User: The target is acyl carrier protein from Collimonas.

Target sequence: MSAADTTTIRIRERVLSILADELAHPGEPLDVYVPISALGADSLDAIELTMEVESELKISFSDDEWFAADMTAMQIVERVVAKVNAV

Starting antibody Fv, numbered sequentially along each chain: VH: QVQLVQSGAEVKKPGSSVKVSCKASGGNFNSYIIGWVRQAPGQGLEWVGSVRPARGKTNYARKFQGRVTITADKSSNIAYMELTSLRFEDTAVYYCARGLSESEGPSLRSTLQDFAVWGQGTTVTVSS VL: QSALTQPPSASGSPGQSVTISCTGTYNDIGRYDYVSWYQQHAGKVPKLMIFEVSKRPSGVPDRFSGSKSGNTASLTVSGLQAEDEADYYCSSPGSRATIRVFGGGTKLTVL

Structure prediction before any mutation:
């Protein structure tokens, strides 16, 4: 496993941990295939999650890259990984 | 139009606690953030923390971490700030403030960070 | 979290322009385009005058303008009027994007 693959796995784990802390019930796995709105998130939650990821990973998203409530956790992870790999 | 009405002035002894309330009226409590900002006599504004009423998510300034608890009761539209282990330097006016709502203009992060409507302030005096 | 530095005072005559600076670091003002400015008259509650560096809330006159260059944000009050005499505070996200910090404030005097 390359150093780049290890870094990507760690980013995915950190992002999923952030999402699970906000959206998952204790003792239940986070459903990564439904929109976060189906998990009870609203547009303000999506905005705050974007800001939390920016802070945690020391990255900055342009306005068109911000998370939305109709995104799945998997789509959010993919966007973050793509952002980190482009930087 | 959302209005914020705060509880009355408090006089407290060092080492005690204070809990200030902030009732929102005329708007959707779940659509914005409630922030708390204090101002000591003759001093500037100092951010204490915030709560998102819809989910109860809080953020606190590092200075207050461990002494402050900010909550919201979305059924009554009341937010609370409790500050414990009071010191003389906690003497200040404590303001609650509502963030910008999405209906008030386009904003990404501004809905969580910019305070468009302010309560009248609650004076907390810590005196022996 | 970082402190934002403002001059403690500023002054101008009616009709003139006055600029108030707010200097931070890359990790707050430099990194984020979310500088805001608040006006506070003596004995009154603060009022949001500028958000997102340069945007005005409804009801704020266009003689209040904001800008940013590097780690320094600026509030410019043109066509200065007596009622502009107040304290002005800048604000920005802190070292964590979810926290907020204020500058120390600038007392604007209209001569």
């Amino acid at each position: 496993m390359s150093a780049a693959d290890t870094t990507t796995i760690r980013i995915r784990e950190r992002v999923l941990s952030i999402l699970a802390d906000e959206l998952a019930h204790p003792g239940e796995p986070l459903d990564v295939y439904v929109p976060i709105s189906a998990l009870g998130a609203d547009s303000l939650d999506a905005i705050e999650l974007t800001m939390e990821v920016e802070s945690e990973l020391k990255i900055s998203f342009s306005d068109d890259e911000w998370f939305a409530a109709d995104m799945t956790a998997m789509q959010i992870v993919e966007r973050v990984v793509a952002k980190v790999n482009a930087v | 139009q959302v209005q914020l009405v705060q509880s009355g002035a408090e006089v407290k002894k060092p080492g005690s606690s204070v809990k200030v309330s902030c009732k929102a009226s005329g708007g959707n409590f779940n659509s914005y953030i409630i922030g708390w900002v204090r101002q000591a006599p003759g001093q500037g504004l100092e951010w204490v923390g915030s709560v998102r009423p819809a989910r109860g998510k809080t953020n606190y300034a590092r200075k207050f971490q461990g002494r402050v608890t900010i909550t919201a009761d979305k059924s009554s539209n009341i937010a609370y700030m409790e500050l414990t282990s009071l010191r003389f330097e906690d003497t200040a006016v404590y303001y609650c403030a509502r963030g910008l709502s999405e209906s008030e203009g386009p904003s990404l992060r501004s809905t969580l960070q910019d305070f468009a409507v302010w309560g009248q302030g609650t004076t907390v005096t810590v005196s022996s | 979290q970082s402190a934002l530095t403002q001059p403690p005072s500023a002054s101008g005559s009616p009709g003139q322009s006055v600029t108030i600076s707010c200097t931070g670091t890359y990790n707050d003002i430099g990194r984020y385009d979310y500088v805001s400015w608040y006006q506070q008259h003596a004995g009154k509650v603060p009022k949001l005058m500028i958000f997102e560096v340069s945007k005005r809330p409804s009801g704020v006159p266009d003689r209040f303008s904001g800008s940013k260059s590097g780690n320094t944000a600026s509030l410019t009050v043109s066509g200065l009027q007596a009622e502009d005499e107040a304290d002005y505070y800048c604000s920005s996200p802190g070292s964590r994007a979810t926290i907020r910090v204020f500058g120390g404030g600038t007392k604007l005097t209209v001569l």

All structures and binding outcomes here are computational estimates, and none has been measured.

What happens with VH S31R, VL R31N and VL T98S? VH S31 grazes the target's L44, VL R31 hydrogen-bonds to the E54 and I59 backbones and rests on K58, and VL T98 brushes E52.

Advisor: Predicted affinity rises, making this the best design so far. VL N31 hydrogen-bonds to S55, VL S98 brushes E48, and VH R31 makes no lasting contact. The pose shifts, giving VH K57 a salt bridge to D45 while VH R109 loses one to E54. No single replacement can be credited.

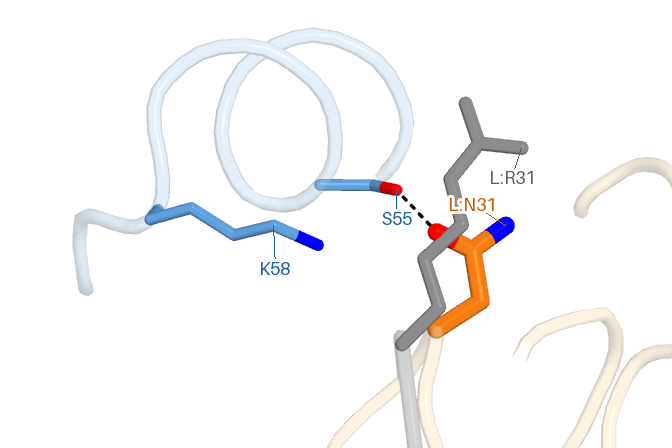
VL R31N near S55 and K58, with the old side chain gray, the new one orange and target residues blue. These views use one predicted model apiece and draw its polar contacts as dashes; some don't hold up in repeat predictions, and the text doesn't count them.

User: Next are VH L112Y, VL Y32L and VL S98I. VH L112 packs against L44 and I47, VL Y32 lies on M51 and S55 and hydrogen-bonds to E52, and VL S98 grazes E48.

Advisor: This variant is inferior by the score and is dropped. No reliable pose emerges, so crowding from tyrosine or the loss of VL Y32's hydroxyl are only possible explanations.

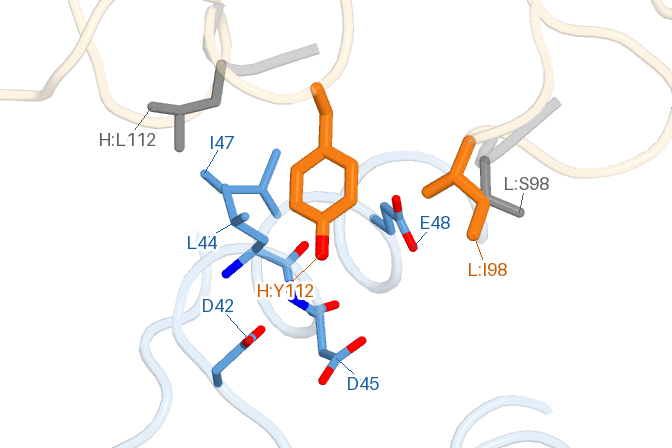
VH L112Y and VL S98I on the earlier pose, near L44, I47 and E48.

User: What about VL N31R and VL A97V? VL N31 bonds to S55, while VL A97 sits against E48, M51 and E52, its backbone bonding to E52.

Advisor: Computed binding goes up, and both are kept. The restored arginine now forms salt bridges with E52 and E56 and a backbone hydrogen bond to K58. Valine keeps alanine's contacts. Charge pairing and snugger packing could each contribute.

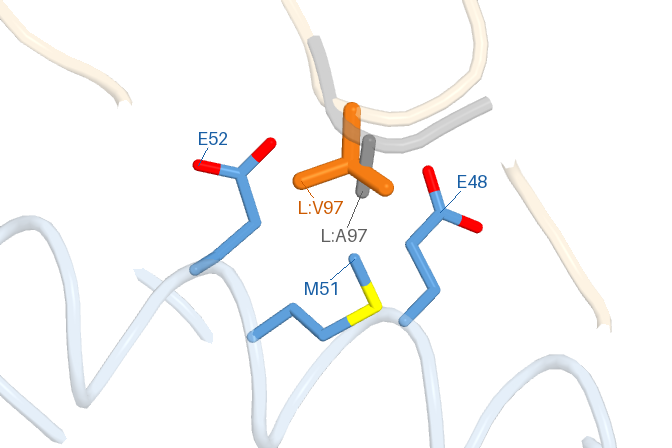
VL A97V beside E48, M51 and E52.

User: And VH R31K, VH L108Y and VL Y34F? VH R31 skims L44, and VH L108 packs against I47 and W66. VL Y34 rests on M51 and hydrogen-bonds to its backbone and to E54.

Advisor: Predicted affinity falls sharply, so none is kept. In a shifted pose, VH K31 has no stable contact, VH Y108 only skims I47, and VL F34 retains just the M51 packing. The missing hydroxyl is a plausible cause, along with poorer packing at VH 108.

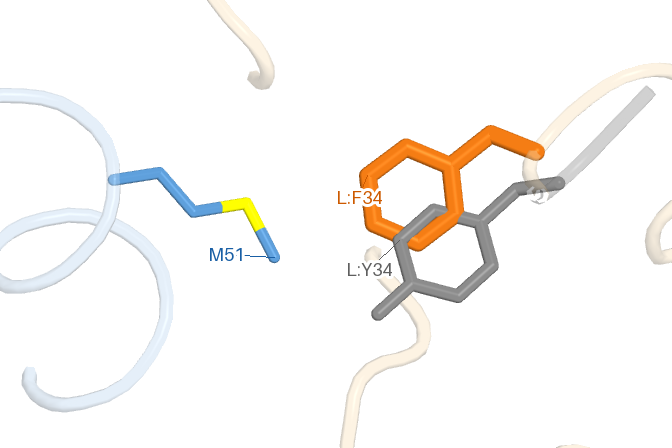
VL Y34F next to M51.

User: How do VH L108Q and VL Y34L fare, replacing the same leucine on I47 and W66 and the tyrosine on M51 and E54?

Advisor: They are predicted to diminish binding and are set aside. The pose moves, leaving glutamine scarcely touching I47 and leucine scarcely touching M51. Losing both nonpolar contact and the tyrosine's hydrogen bonds probably hurts.

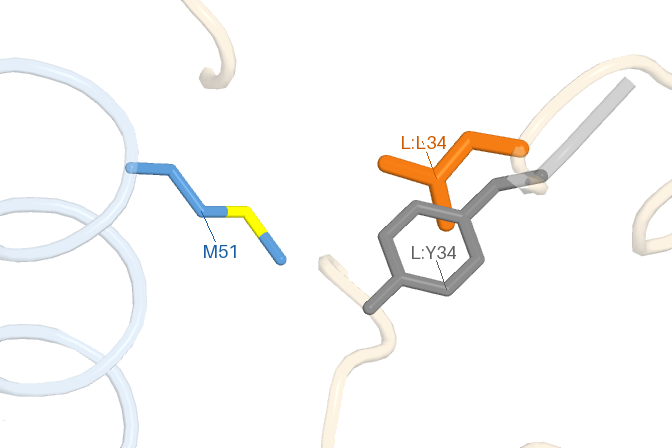
VL Y34L next to M51.

User: Take VH R31T, at the residue skimming L44, with VH L108R, at the one covering I47 and W66.

Advisor: Computed binding is about unchanged, and the best design so far stands. Threonine still skims L44, and arginine lies against W66. Its long side chain may substitute for leucine on that aromatic ring.

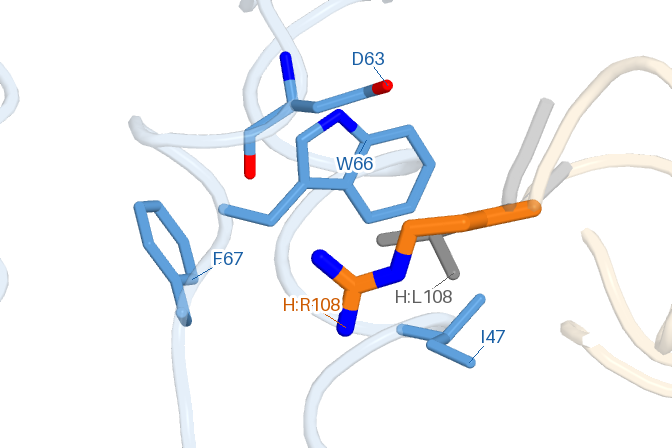
VH L108R among I47, D63, W66 and F67.

User: What do VH N30W and VH R52I do? VH N30 brushes L44, while VH R52 packs against L44 and forms salt bridges with D45 and E48.

Advisor: The variant is predicted to bind more weakly and is discarded. Tryptophan finds no lasting partner. Isoleucine keeps the L44 contact but cannot pair with the acids, which is the likeliest cost.

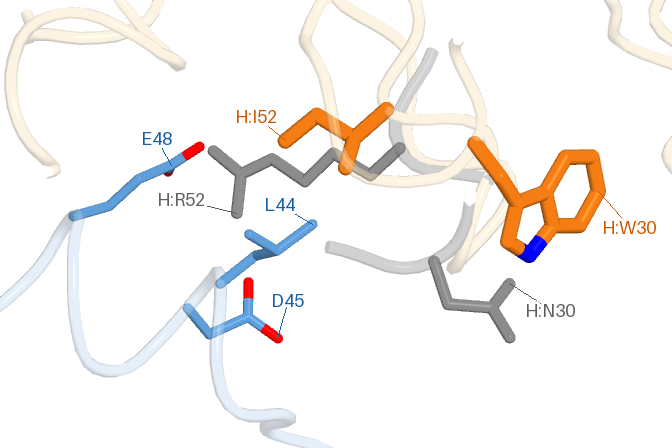
VH R52I and VH N30W with L44, D45 and E48.

User: Consider VH Y32Q, VH R55W and VL Y34V. VH Y32 grazes L44, VH R55 lies on G40 and D42 and bonds to the G40 backbone, and VL Y34 holds M51 and E54.

Advisor: By the score this is far inferior, and it goes no further. Without a dependable pose the contacts cannot explain why, although valine cannot make tyrosine's side-chain hydrogen bonds.

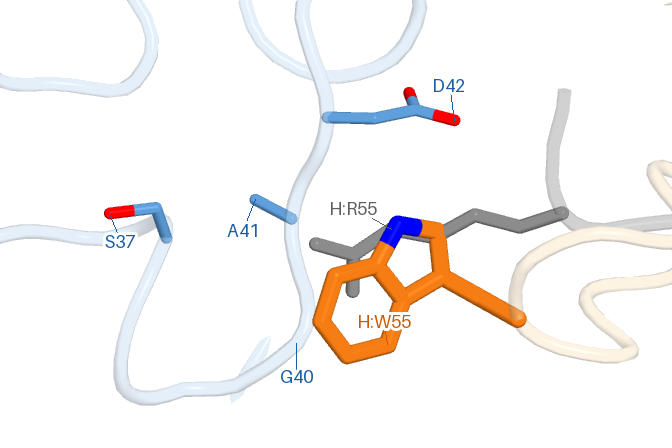
VH R55W near S37, G40, A41 and D42.

User: What about VH G105A and VL R100K? Neither original residue touches the target consistently.

Advisor: The pair is predicted to boost binding and is carried forward. Neither new residue makes steady contact either, but VH E102 gains a hydrogen bond to S43 and packs against I47. Alanine might restrict the CDR-H3 loop helpfully, though direct contacts offer no explanation.

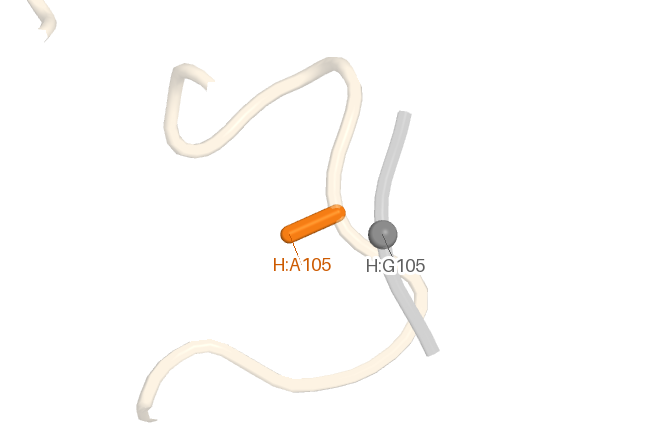
VH G105A, with no target residue close enough to draw.

User: Now VH R55S, VH L108R and VH Q113T. VH R55 contacts G40 and D42 and pairs with D45, VH L108 covers I47 and W66, and VH Q113 rests on M51.

Advisor: Predicted affinity holds roughly level, so these are not adopted. Serine only brushes D42 and threonine only brushes M51, while arginine covers I47 and W66. The lost contacts appear dispensable, unless the new arginine compensates.

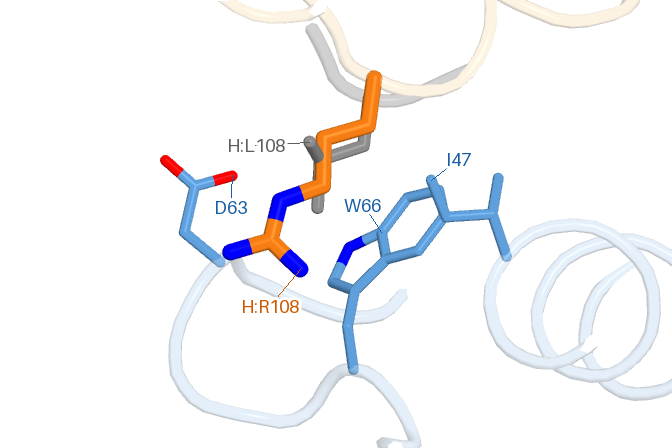
VH L108R with I47, D63 and W66.

User: And just VH R55S and VH L108R, from the same contacts around G40, D42 and D45, and on I47 and W66?

Advisor: Again the score is about even, and the best design so far stays. Serine brushes D42 and arginine rests on W66. Comparison with the previous variant suggests VH Q113T matters little.

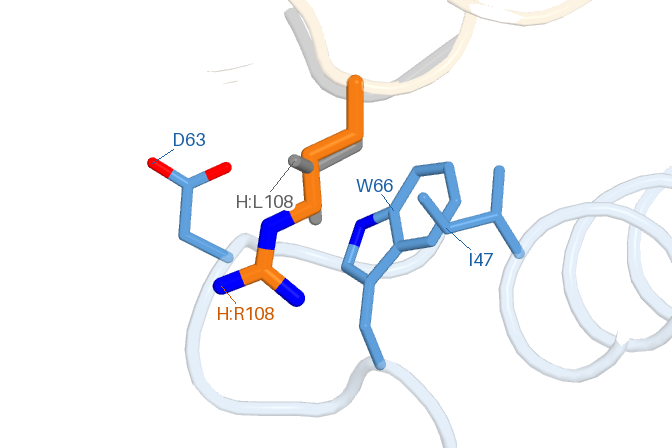
VH L108R near I47, D63 and W66.

User: How about VL V97P and VL S98T? VL V97 packs against E48, M51 and E52 with a backbone bond to E52, and VL S98 hydrogen-bonds to E48.

Advisor: Computed binding goes down steeply, and both are rejected. Proline touches M51, E52 and S55, and threonine touches E48, but neither keeps the hydrogen bond. Proline has no backbone NH to donate, which may explain part of the drop.

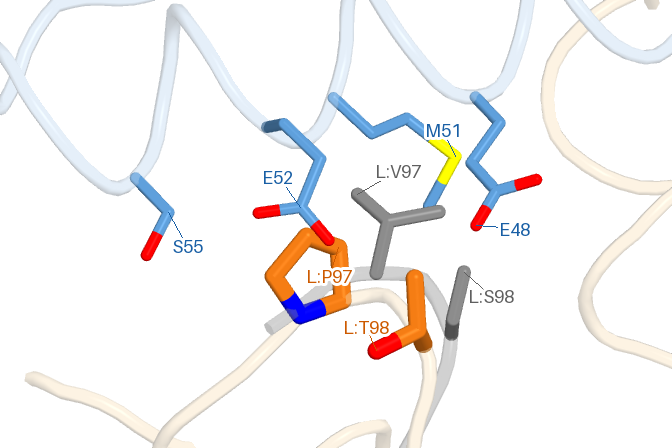
VL V97P and VL S98T with E48, M51, E52 and S55.

User: Next come VH T111R, VL Y32L and VL Y34F. VH T111 grazes L44 and I47. VL Y32 bonds to E52 and lies on E52 and S55, while VL Y34 engages M51, E54 and S55.

Advisor: Much weaker binding is predicted, so the variant is dropped. The pose changes, with arginine on L44, leucine just reaching E54 and phenylalanine on M51. Both tyrosines' hydrogen bonds vanish, suggesting that nonpolar side chains serve this polar stretch of helix poorly.

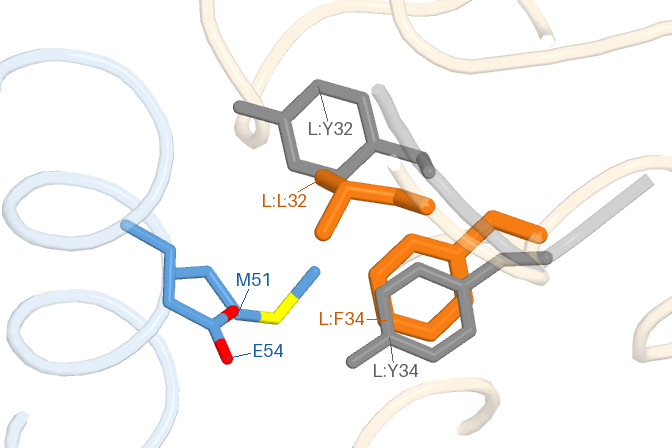
VL Y34F and VL Y32L near M51 and E54.

User: What follows from VH A54Y, VH R109I and VH T111M? VH A54 brushes D42, and VH T111 brushes L44 and I47. VH R109 packs against M51 and W66, pairs with E54, and hydrogen-bonds to S60 and the F61 backbone.

Advisor: Predicted affinity falls a long way, and nothing is retained. In an altered pose, tyrosine meets D42, methionine has no steady partner, and isoleucine lies on I47 and W66. Losing arginine's polar network is a likely contributor.

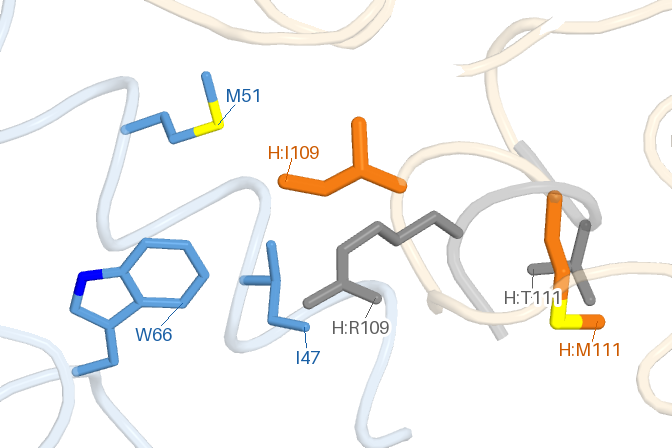
VH R109I and VH T111M with I47, M51 and W66.

User: And VH R55I, VL R31P and VL Y34L? VH R55 contacts G40, D42 and D45. VL R31 pairs with E52 and E56 and bonds to K58, and VL Y34 engages M51, E54 and S55.

Advisor: This is far inferior by the score and is left behind. No trustworthy pose is found, so the cause is uncertain, but all three replacements remove side chains that can donate hydrogen bonds to an acidic surface.

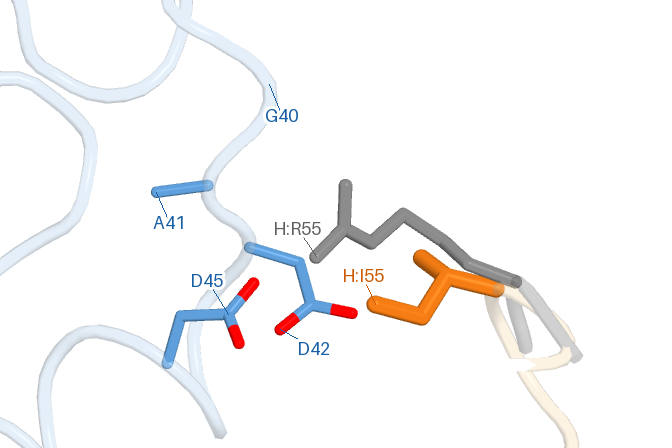
VH R55I on the earlier pose, near G40, A41, D42 and D45.

User: What of VH R31H, VH R109Q and VL V97A? VH R31 skims S43 and L44, VH R109 reaches M51, E54, S60, F61 and W66, and VL V97 sits on E48, M51 and E52.

Advisor: Computed binding goes down heavily, so these are discarded. The pose shifts: histidine skims L44, glutamine keeps only W66, and alanine loses E52. Together with VH R109I, this suggests that arginine's charge and reach matter, though neither replacement is isolated.

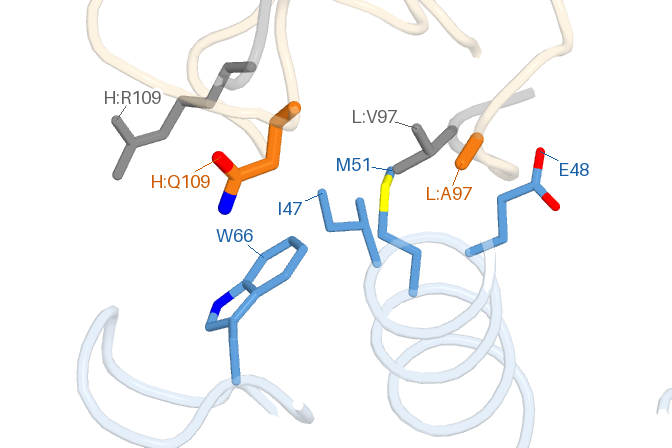
VH R109Q and VL V97A with I47, E48, M51 and W66.

User: How do VH R31K, VH G99P and VH E102P fare? VH R31 skims S43 and L44, VH G99 has no regular contact, and VH E102 bonds to S43 and packs against I47.

Advisor: The variant is predicted to bind more tightly, and all three are kept. Lysine grazes L44, VH P99 still makes no steady contact, and VH P102 packs against L44 and I47. The prolines may stiffen CDR-H3, and removing a glutamate may suit this acidic target, but their shares cannot be separated.

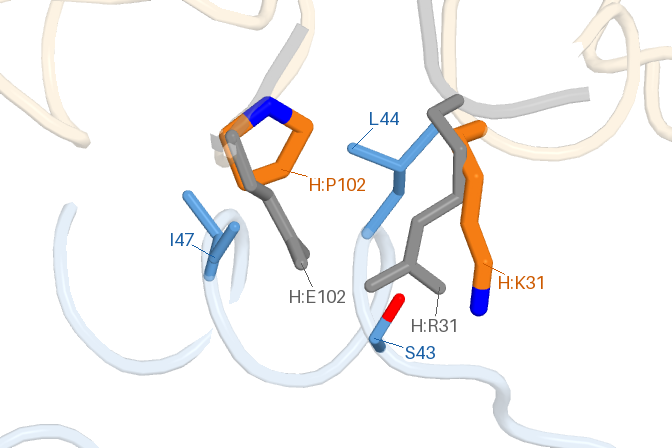
VH E102P and VH R31K near S43, L44 and I47.

User: Which design is best overall?

Advisor: That latest variant, which is far superior to the start by the score and has a confidently predicted interface. It carries VH S31K, G99P, E102P and G105A, and VL A97V, T98S and R100K.

Final sequence: VH: QVQLVQSGAEVKKPGSSVKVSCKASGGNFNKYIIGWVRQAPGQGLEWVGSVRPARGKTNYARKFQGRVTITADKSSNIAYMELTSLRFEDTAVYYCARPLSPSEAPSLRSTLQDFAVWGQGTTVTVSS VL: QSALTQPPSASGSPGQSVTISCTGTYNDIGRYDYVSWYQQHAGKVPKLMIFEVSKRPSGVPDRFSGSKSGNTASLTVSGLQAEDEADYYCSSPGSRVSIKVFGGGTKLTVL

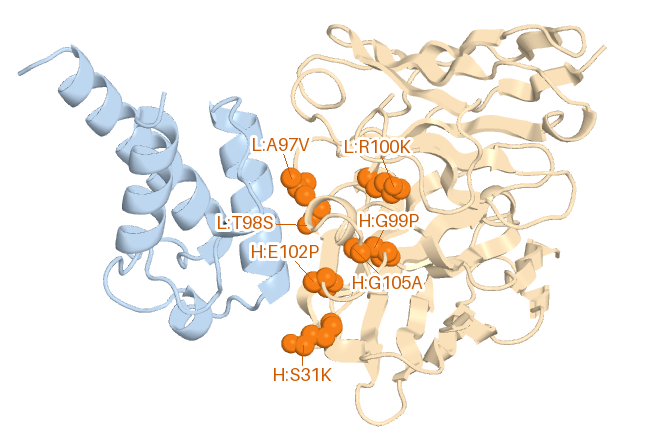
The whole final complex, with the target pale blue, the binder pale orange and side chains that differ from the start as orange spheres.

User: What does this target want from a binder?

Advisor: The predictions favor positive charges and hydrogen-bond donors around a nonpolar patch. VH R52 and K57 pair with D45 and E48, VH R109 with E54, and VL R31 with E52 and E56. Tyrosines at VL 32 and 34 combine packing with hydrogen bonds along M51 to S55.

The patch of L44, I47, M51 and W66 is covered by VH P102, L108, L112 and the stem of R109, together with VL V97. The backbone of VL V97 bonds to E52, and neighboring VL S98 bonds to E48. There appears to be latitude at VH 31 and 113, and for serine at VH 55 together with arginine at VH 108.

The predictions argue against removing the charge at VH 52 or 109, making either of those VL tyrosines nonpolar, or putting proline at VL 97. Because every variant combines replacements, these preferences remain inferences, best supported at VL Y34 and VH R109.